# Minibinder interface with an Erysipelotrichaceae helix-turn-helix protein

## The starting design and how it sat

The starting design was a 68-residue minibinder that laid its second and third helices against a DNA-binding helix-turn-helix protein from unclassified Erysipelotrichaceae. All structures and binding outcomes described here came from computational prediction, not from measurement.

Target sequence: MRQRTKHPATELTGMKLRELREKAGMTLRELANRSMIDFTYIKKIELGVSDPSIITLDILLQAMDLNLQDFFDSEYEYNFLQIEGNSEKNDI

Starting binder sequence: MDEEIIKKIKDALEYLEKNGAYEYVSIVQHFFQEILSDPGIDEKFRRSLIQFLLSILEDAIEKVKEKQ

Here is the predicted structure of the unmutated complex.
């Protein structure tokens, strides 16, 4: 079995989205109002329960004055990149 | 069909995974598969998204090489 991340991609997506929203100082209600996407759906996305399309993700990001490049940025601040060699362990 | 670009994306994901970028690869691979398979994405937009994915992966590879 190849190495796996600690969390599935849907959970990682939701965690990143929540981080960006909180850094923007925005509540779930405010994001829902600006994006015109249902509050409950956004909450499920952030919890990793719902898997957003790339189009839905882009809409949510634009409501935060961000774009897909900000989401997929490999820079430290968004920190999805891990370098092998110092990994504590590989998940199963 | 843009088989060349798709192959470059697959090769980039493999390189990044072998170099420890497991969470980044997991997310990018997830959306890459959606972009390839979603009939709701018009062809011009799909092509733009594929080129965008290649661009961000090339940036990520550069950063991985800088840290090595």
């Amino acid at each position: 079995m190849r190495q796996r991340t600690k969390h599935p991609a849907t959970e990682l997506t939701g965690m990143k989205l929540r981080e960006l929203r909180e850094k923007a100082g925005m509540t779930l209600r405010e994001l829902a109002n600006r994006s015109m996407i249902d509050f409950t759906y956004i909450k499920k996305i952030e919890l990793g329960v719902s898997d957003p399309s790339i189009i839905t993700l882009d809409i949510l990001l634009q409501a935060m004055d961000l774009n897909l490049q900000d989401f997929f940025d490999s820079e430290y601040e968004y920190n999805f990149l891990q370098i092998e060699g110092n990994s504590e362990k590989n998940d199963i | 069909m843009d088989e060349e670009i798709i192959k470059k994306i697959k090769d980039a994901l493999e390189y990044l995974e072998k170099n420890g970028a497991y969470e980044y690869v997991s997310i990018v691979q997830h959306f890459f598969q959606e972009i390839l398979s979603d009939p709701g994405i018009d062809e011009k937009f799909r092509r733009s998204l594929i080129q965008f994915l290649l661009s961000i992966l090339e940036d990520a590879i550069e950063k991985v090489k800088e840290k090595q």

Below, target residues are always labelled as such, and all others belong to the binder. On helix 2, F31 sat among target T13, I54, L57 and F72, with I27 and V28 also touching target F72. Y24 and E34 hydrogen-bonded to the backbone of target F72 and I54, respectively, and H30 to target D51. On helix 3, F45 and L49 met target I55 and I54, while F52 and I56 closed around target F72.

Each candidate was built from the baseline, the best design up to that point, and compared with it.

## Around target F72 and its adjoining loop

The first candidate combined E34D with F52Y and ranked far worse than the starting design. D34 kept the backbone hydrogen bond but no longer packed against target S53 and I54. Y52 gained a hydrogen bond to the backbone of target Q69 and left target F72. The binder also shifted, and L49 lost target I54. Lost packing probably outweighed the new bond, though neither change was isolated.

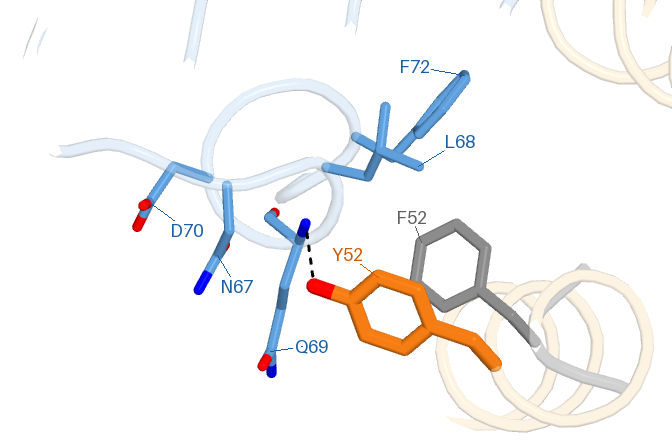
F52Y beside target L68, Q69 and F72, with the old side chain in gray, the new one in orange and target residues in blue. Each close-up shows one of several predicted models, with close polar atoms joined by dashes; the text counts only contacts that most of the models share.

A21L with I56Y was strongly disfavored by the calculation. Loop residue A21 had made no stable contact, whereas I56 had rested on target F72. A tyrosine may have been too bulky there, but the candidate could not be placed reliably on the target, so its contacts were unknown.

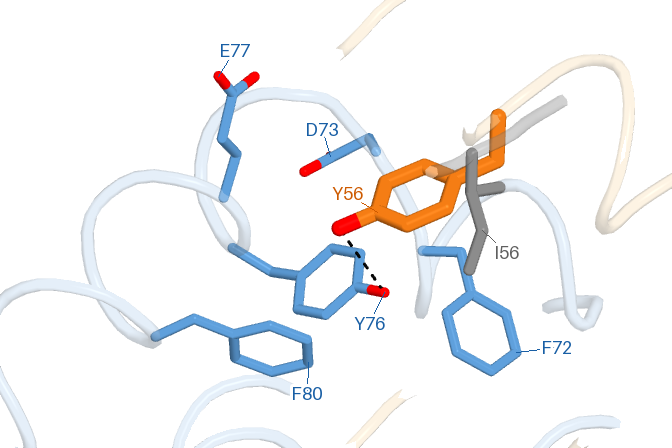
I56Y with target F72, D73 and Y76.

K18R and Y24K left predicted affinity about the same, and the baseline stood. Position 18, on helix 1, had no lasting contact as either residue. In a shifted pose, K24 retained the hydrogen bond to the backbone of target F72 but lost the packing on target S74, suggesting that the aromatic ring was not essential.

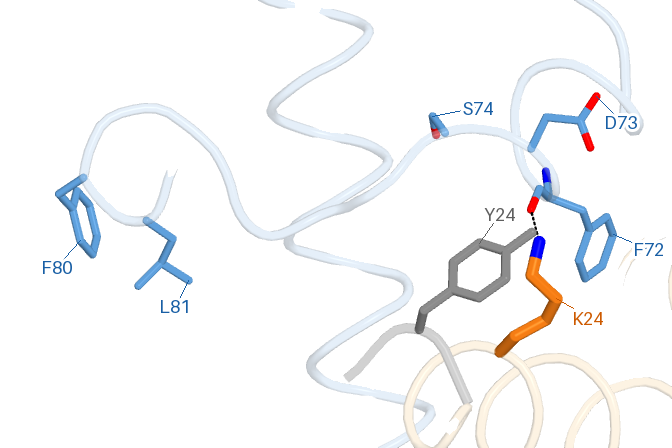
Y24K near target F72, D73 and S74.

Together, E34D, A60T and K63E were predicted to weaken binding greatly. No dependable pose emerged. A60 had only grazed target S74, and K63 had lain against target E75, where a glutamate could introduce repulsion. Both candidates containing E34D fared very poorly, which cast suspicion on the shorter side chain without proving it responsible.

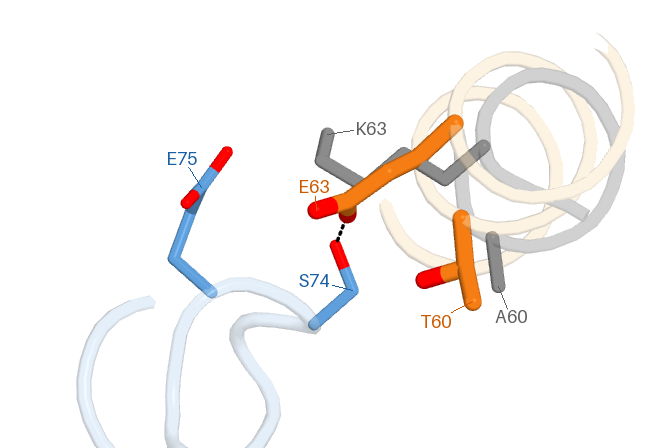
K63E and A60T alongside target S74 and E75.

## The flanks at target L12, I55 and E84

The candidate carrying E23N and I35V ranked about level with the baseline and was not kept. N23 stayed on target L12 and also reached target F80, while V35 packed against target I54, which I35 had only brushed. Y24 lost its contact with target S74. These exchanges brought no evident net benefit.

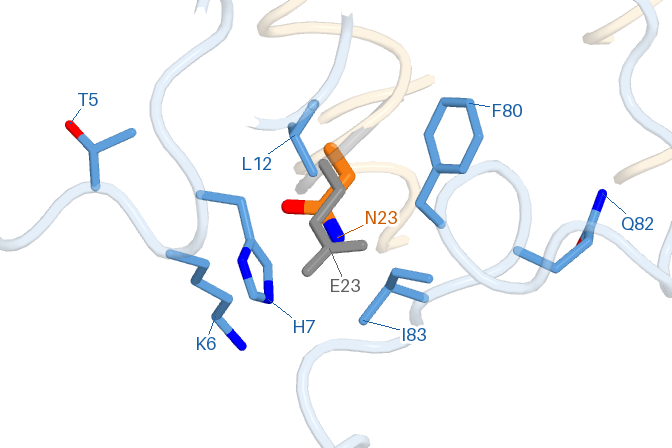
E23N among target H7, L12 and F80.

Predicted affinity decreased with F45T and F52W. The small threonine gave up the contact F45 had made with target I55, and W52 touched target L68 and F72 but no longer target Q69. The pose moved, and Y24 came off target S74. Reduced nonpolar coverage by helix 3 was a plausible cause.

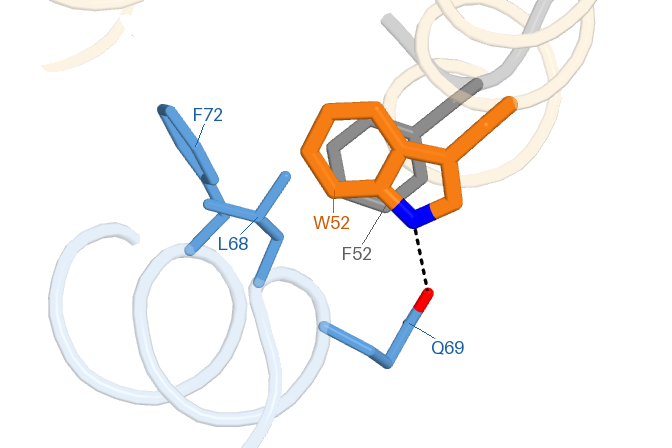
F52W against target L68, Q69 and F72.

Y22R paired with I56P ranked worse. R22 turned a glancing contact with target E84 into a salt bridge, P56 still touched target F72, and L53 joined it there. However, D59 came close to the like-charged target D73, and proline lacks the amide hydrogen that a helix uses for backbone bonding. Either effect might have outweighed the gains.

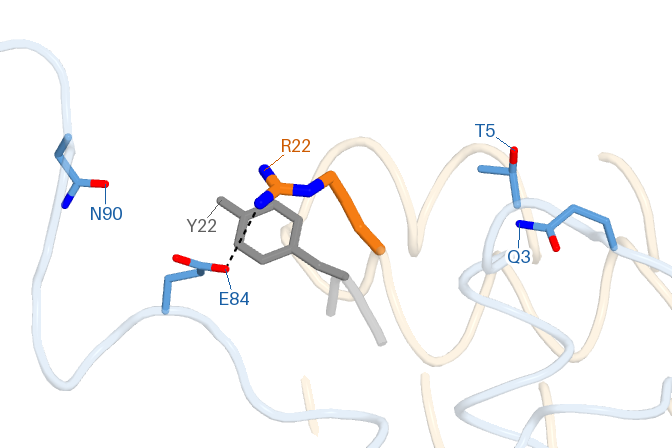
Y22R with target T5 and E84.

Y22L, S26M and E34I were together expected to reduce affinity. L22 made no stable contact, while M26 settled onto target P8 and L12, which serine had scarcely reached. I34 lay against target D51, giving up the packing on target S53 and I54 and the backbone hydrogen bond. The shifted pose added contacts for F31 and L53, but extra packing apparently could not replace what the glutamate had supplied.

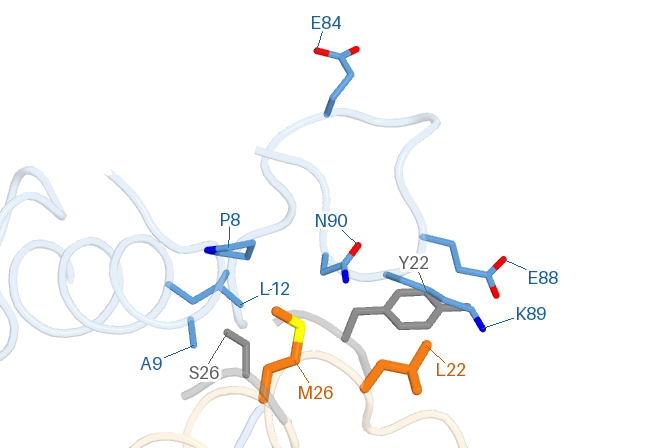
S26M and Y22L with target P8, A9, L12 and E84.

The calculation was largely indifferent to K18P with E23D, so neither was adopted. D23 kept target L12 and added target Y78 as the pose shifted. P18, like the lysine before it, remained outside the interface, which may explain why a proline was tolerated there.

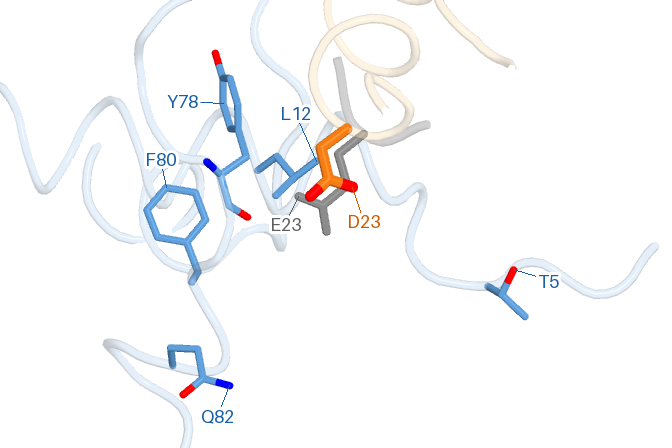
E23D near target L12, Y78 and F80.

## The nonpolar surface between target I54 and F72

F31W with D59N was predicted to weaken binding sharply. D59 had no regular partner on the target, but F31 had occupied the center of the site. The candidate had no trustworthy pose to inspect, although a reasonable inference was that tryptophan's double ring did not fit among target T13, I54, L57 and F72.

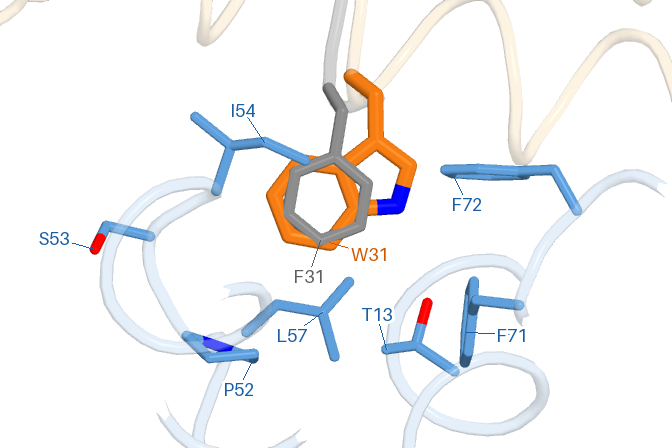
F31W among target T13, I54, L57 and F72.

The pairing of F52V and A60Q was disfavored by the calculation. Q60 packed on and hydrogen-bonded to target S74, and I56 picked up target Q69. V52, however, held none of the phenylalanine's contacts with target L68, Q69 and F72. Valine was probably too short to bridge the gap from helix 3.

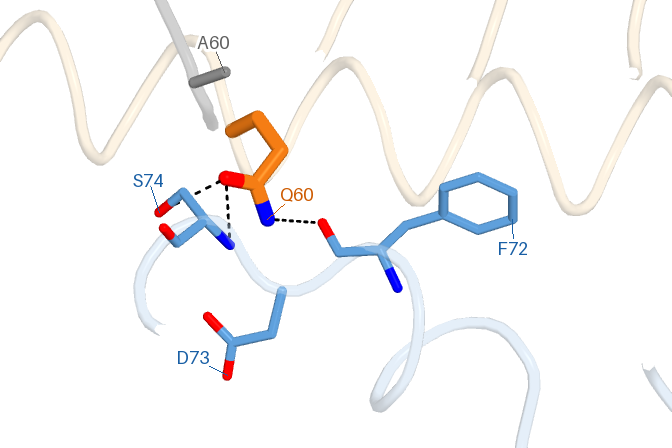
A60Q beside target D73 and S74.

With F31I and F45W, predicted affinity decreased steeply. The binding arrangement was too uncertain to show what replaced the old contacts. A branched isoleucine may have filled the central pocket less well than a flat ring, or tryptophan may have crowded target I55.

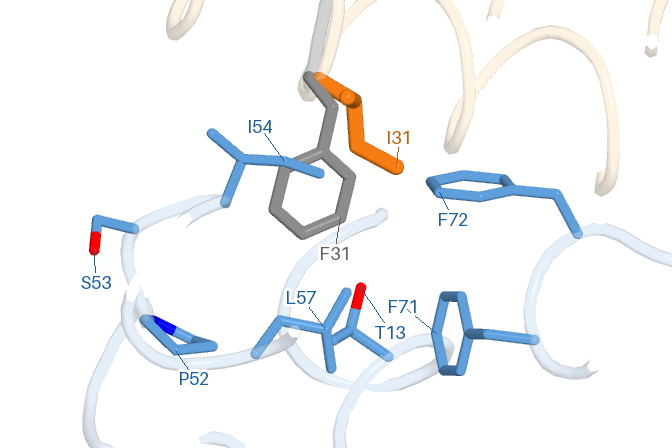
F31I, laid onto the baseline's pose, with target T13, I54, L57 and F72.

I27V with F31Y ranked better and became the baseline. Y31 preserved the phenylalanine's packing and added a hydrogen bond to the backbone of target P52. V27 stayed on target L12 and F71 but released target F72, and K63 formed a salt bridge with target D73. Tyrosine offered a similar ring with a polar tip, which seemed to suit the pocket, though the gain could not be assigned to it alone.

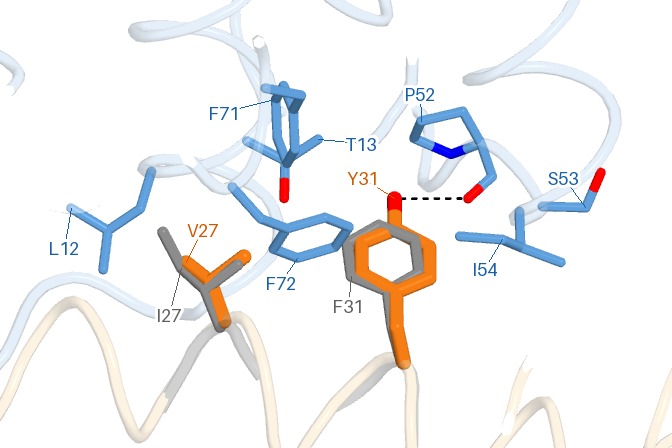
F31Y and I27V with target L12, P52, I54, F71 and F72.

## Helix 3 along target I55, D58 and L68

E23N and F45Y were predicted to strengthen binding, and both were carried forward. F45 had been only in light contact with target I55 in this baseline, whereas Y45 hydrogen-bonded to target D58. N23 kept target L12 and lost target F80. Since E23N had earlier appeared in a neutral candidate, the pairing of a hydroxyl with a carboxylate was the likelier, though unproven, explanation.

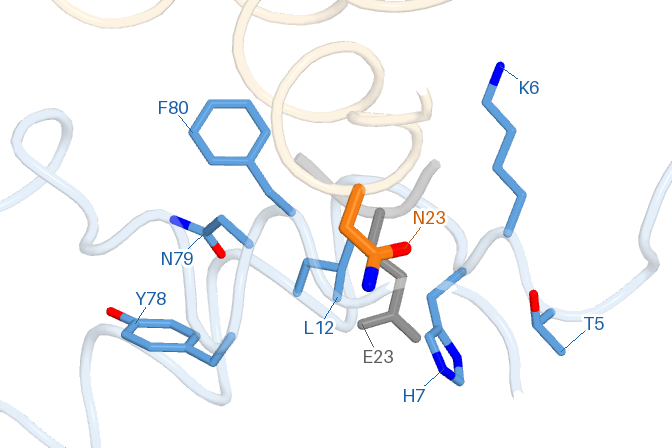
E23N beside target L12, Y78 and F80.

The calculation favored F52I with I56N, making this candidate the baseline. I52 let go of target F72 but, unlike the earlier valine, still reached target L68 and Q69. N56 remained against target F72 and added a hydrogen bond to the backbone of target D73. L53 also came onto target F72, perhaps making up for the ring removed at position 52.

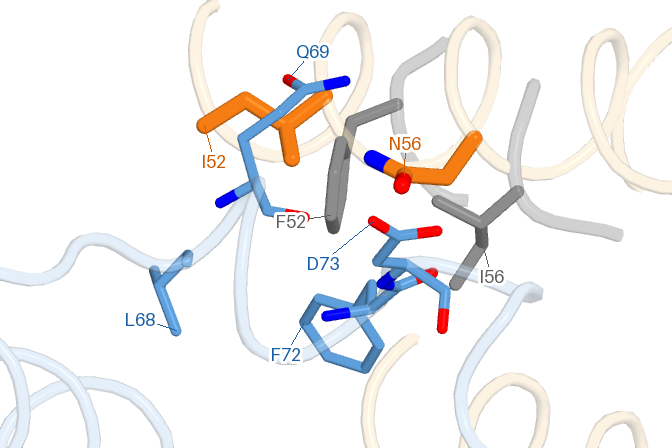
F52I and I56N with target L68, Q69, F72 and D73.

Predicted affinity increased with E3P, A21K and L49A, and all three changes were retained. Positions 3 and 21 had no stable target contact before or after. A49 lost the leucine's contact with target I54, while Y45 gained packing on target I54 and I55. The smaller residue may have let the tyrosine settle closer, but the contacts could not explain any contribution from the other two changes.

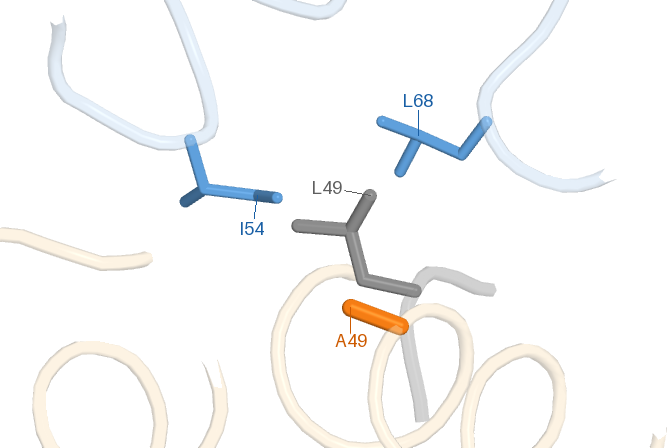
L49A with target I54 and L68.

## Helix 2 along target L12, P52 and S74

N23Y with Y31F ranked about the same, leaving the baseline in place. Y23 extended from target L12 to target Y78 and L81. F31 kept the central packing but lost the hydrogen bond to target P52. Either that bond mattered little, or the added contacts at position 23 offset its loss.

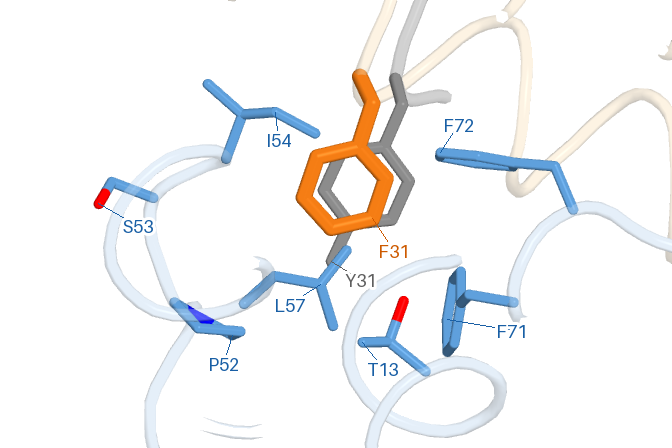
Y31F among target T13, P52, I54, L57 and F72.

Y24D and S55Q were expected to reduce affinity and were not kept. Y24 had packed on target F72 and S74 and bonded to the backbone of the former, whereas D24 merely skimmed target S74, Y76 and Y78. Position 55 lost only a faint contact with target Q69. N23 gained target F80 and I52 gained target F72, apparently too little to compensate for the losses at position 24.

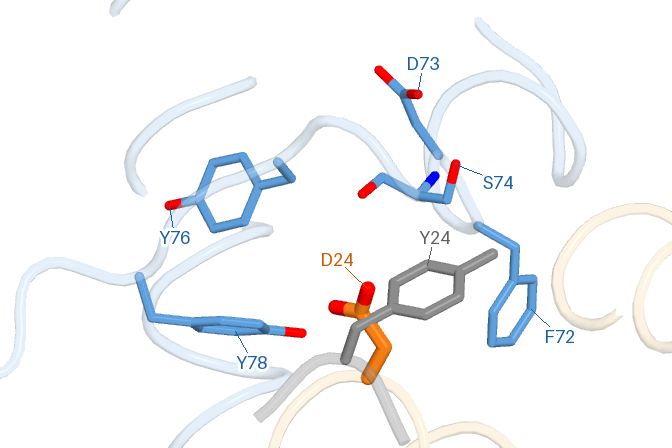
Y24D near target F72, S74, Y76 and Y78.

## The complete interface

The best design was the baseline established by E3P, A21K and L49A, which also carried E23N, I27V, F31Y, F45Y, F52I and I56N. It ranked far better than the start, and its interface was predicted with confidence. In this model, N56 touched target F72 without the earlier hydrogen bond, and the salt bridge from K63 went to target E75.

Final binder sequence: MDPEIIKKIKDALEYLEKNGKYNYVSVVQHYFQEILSDPGIDEKYRRSAIQILLSNLEDAIEKVKEKQ

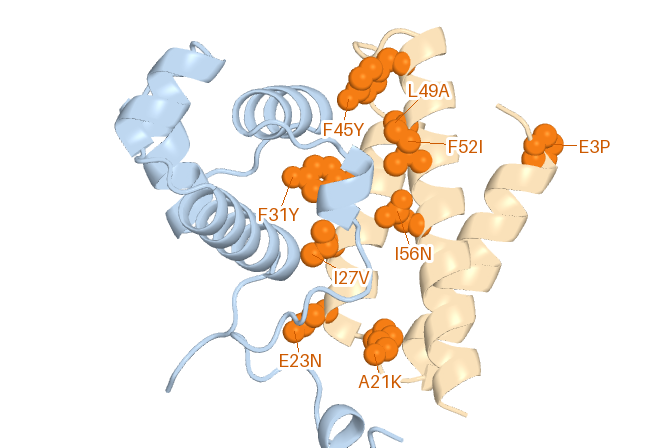
The final complex, with the target in pale blue, the binder in pale orange and side chains that differ from the start as orange spheres.

## What this target wants from a binder

The predictions favored a nonpolar center over target I54 and F72, bordered by hydrogen bonds. Position 31 carried that center as tyrosine or phenylalanine, supported by V27, V28, I35 and L53. Around it, the preferred designs had glutamate at 34 to reach the backbone of target I54, a hydrogen-bond donor such as tyrosine at 24 for the backbone of target F72, and tyrosine at 45 for target D58, with a small neighbor at 49. Position 52 was best served by a hydrophobic side chain long enough to reach target L68 and Q69, with isoleucine favored alongside asparagine at 56. Position 23 tolerated varied chemistry.

Because changes were always made in groups, the liabilities remained inferences. The predictions argued against tryptophan or isoleucine at 31, aspartate or isoleucine at 34, aspartate at 24, threonine or tryptophan at 45, valine, tyrosine or tryptophan at 52, tyrosine or proline at 56, and an acidic residue facing target E75. They favored preserving the central packing and backbone hydrogen bonds over trading them for new contacts at the rim.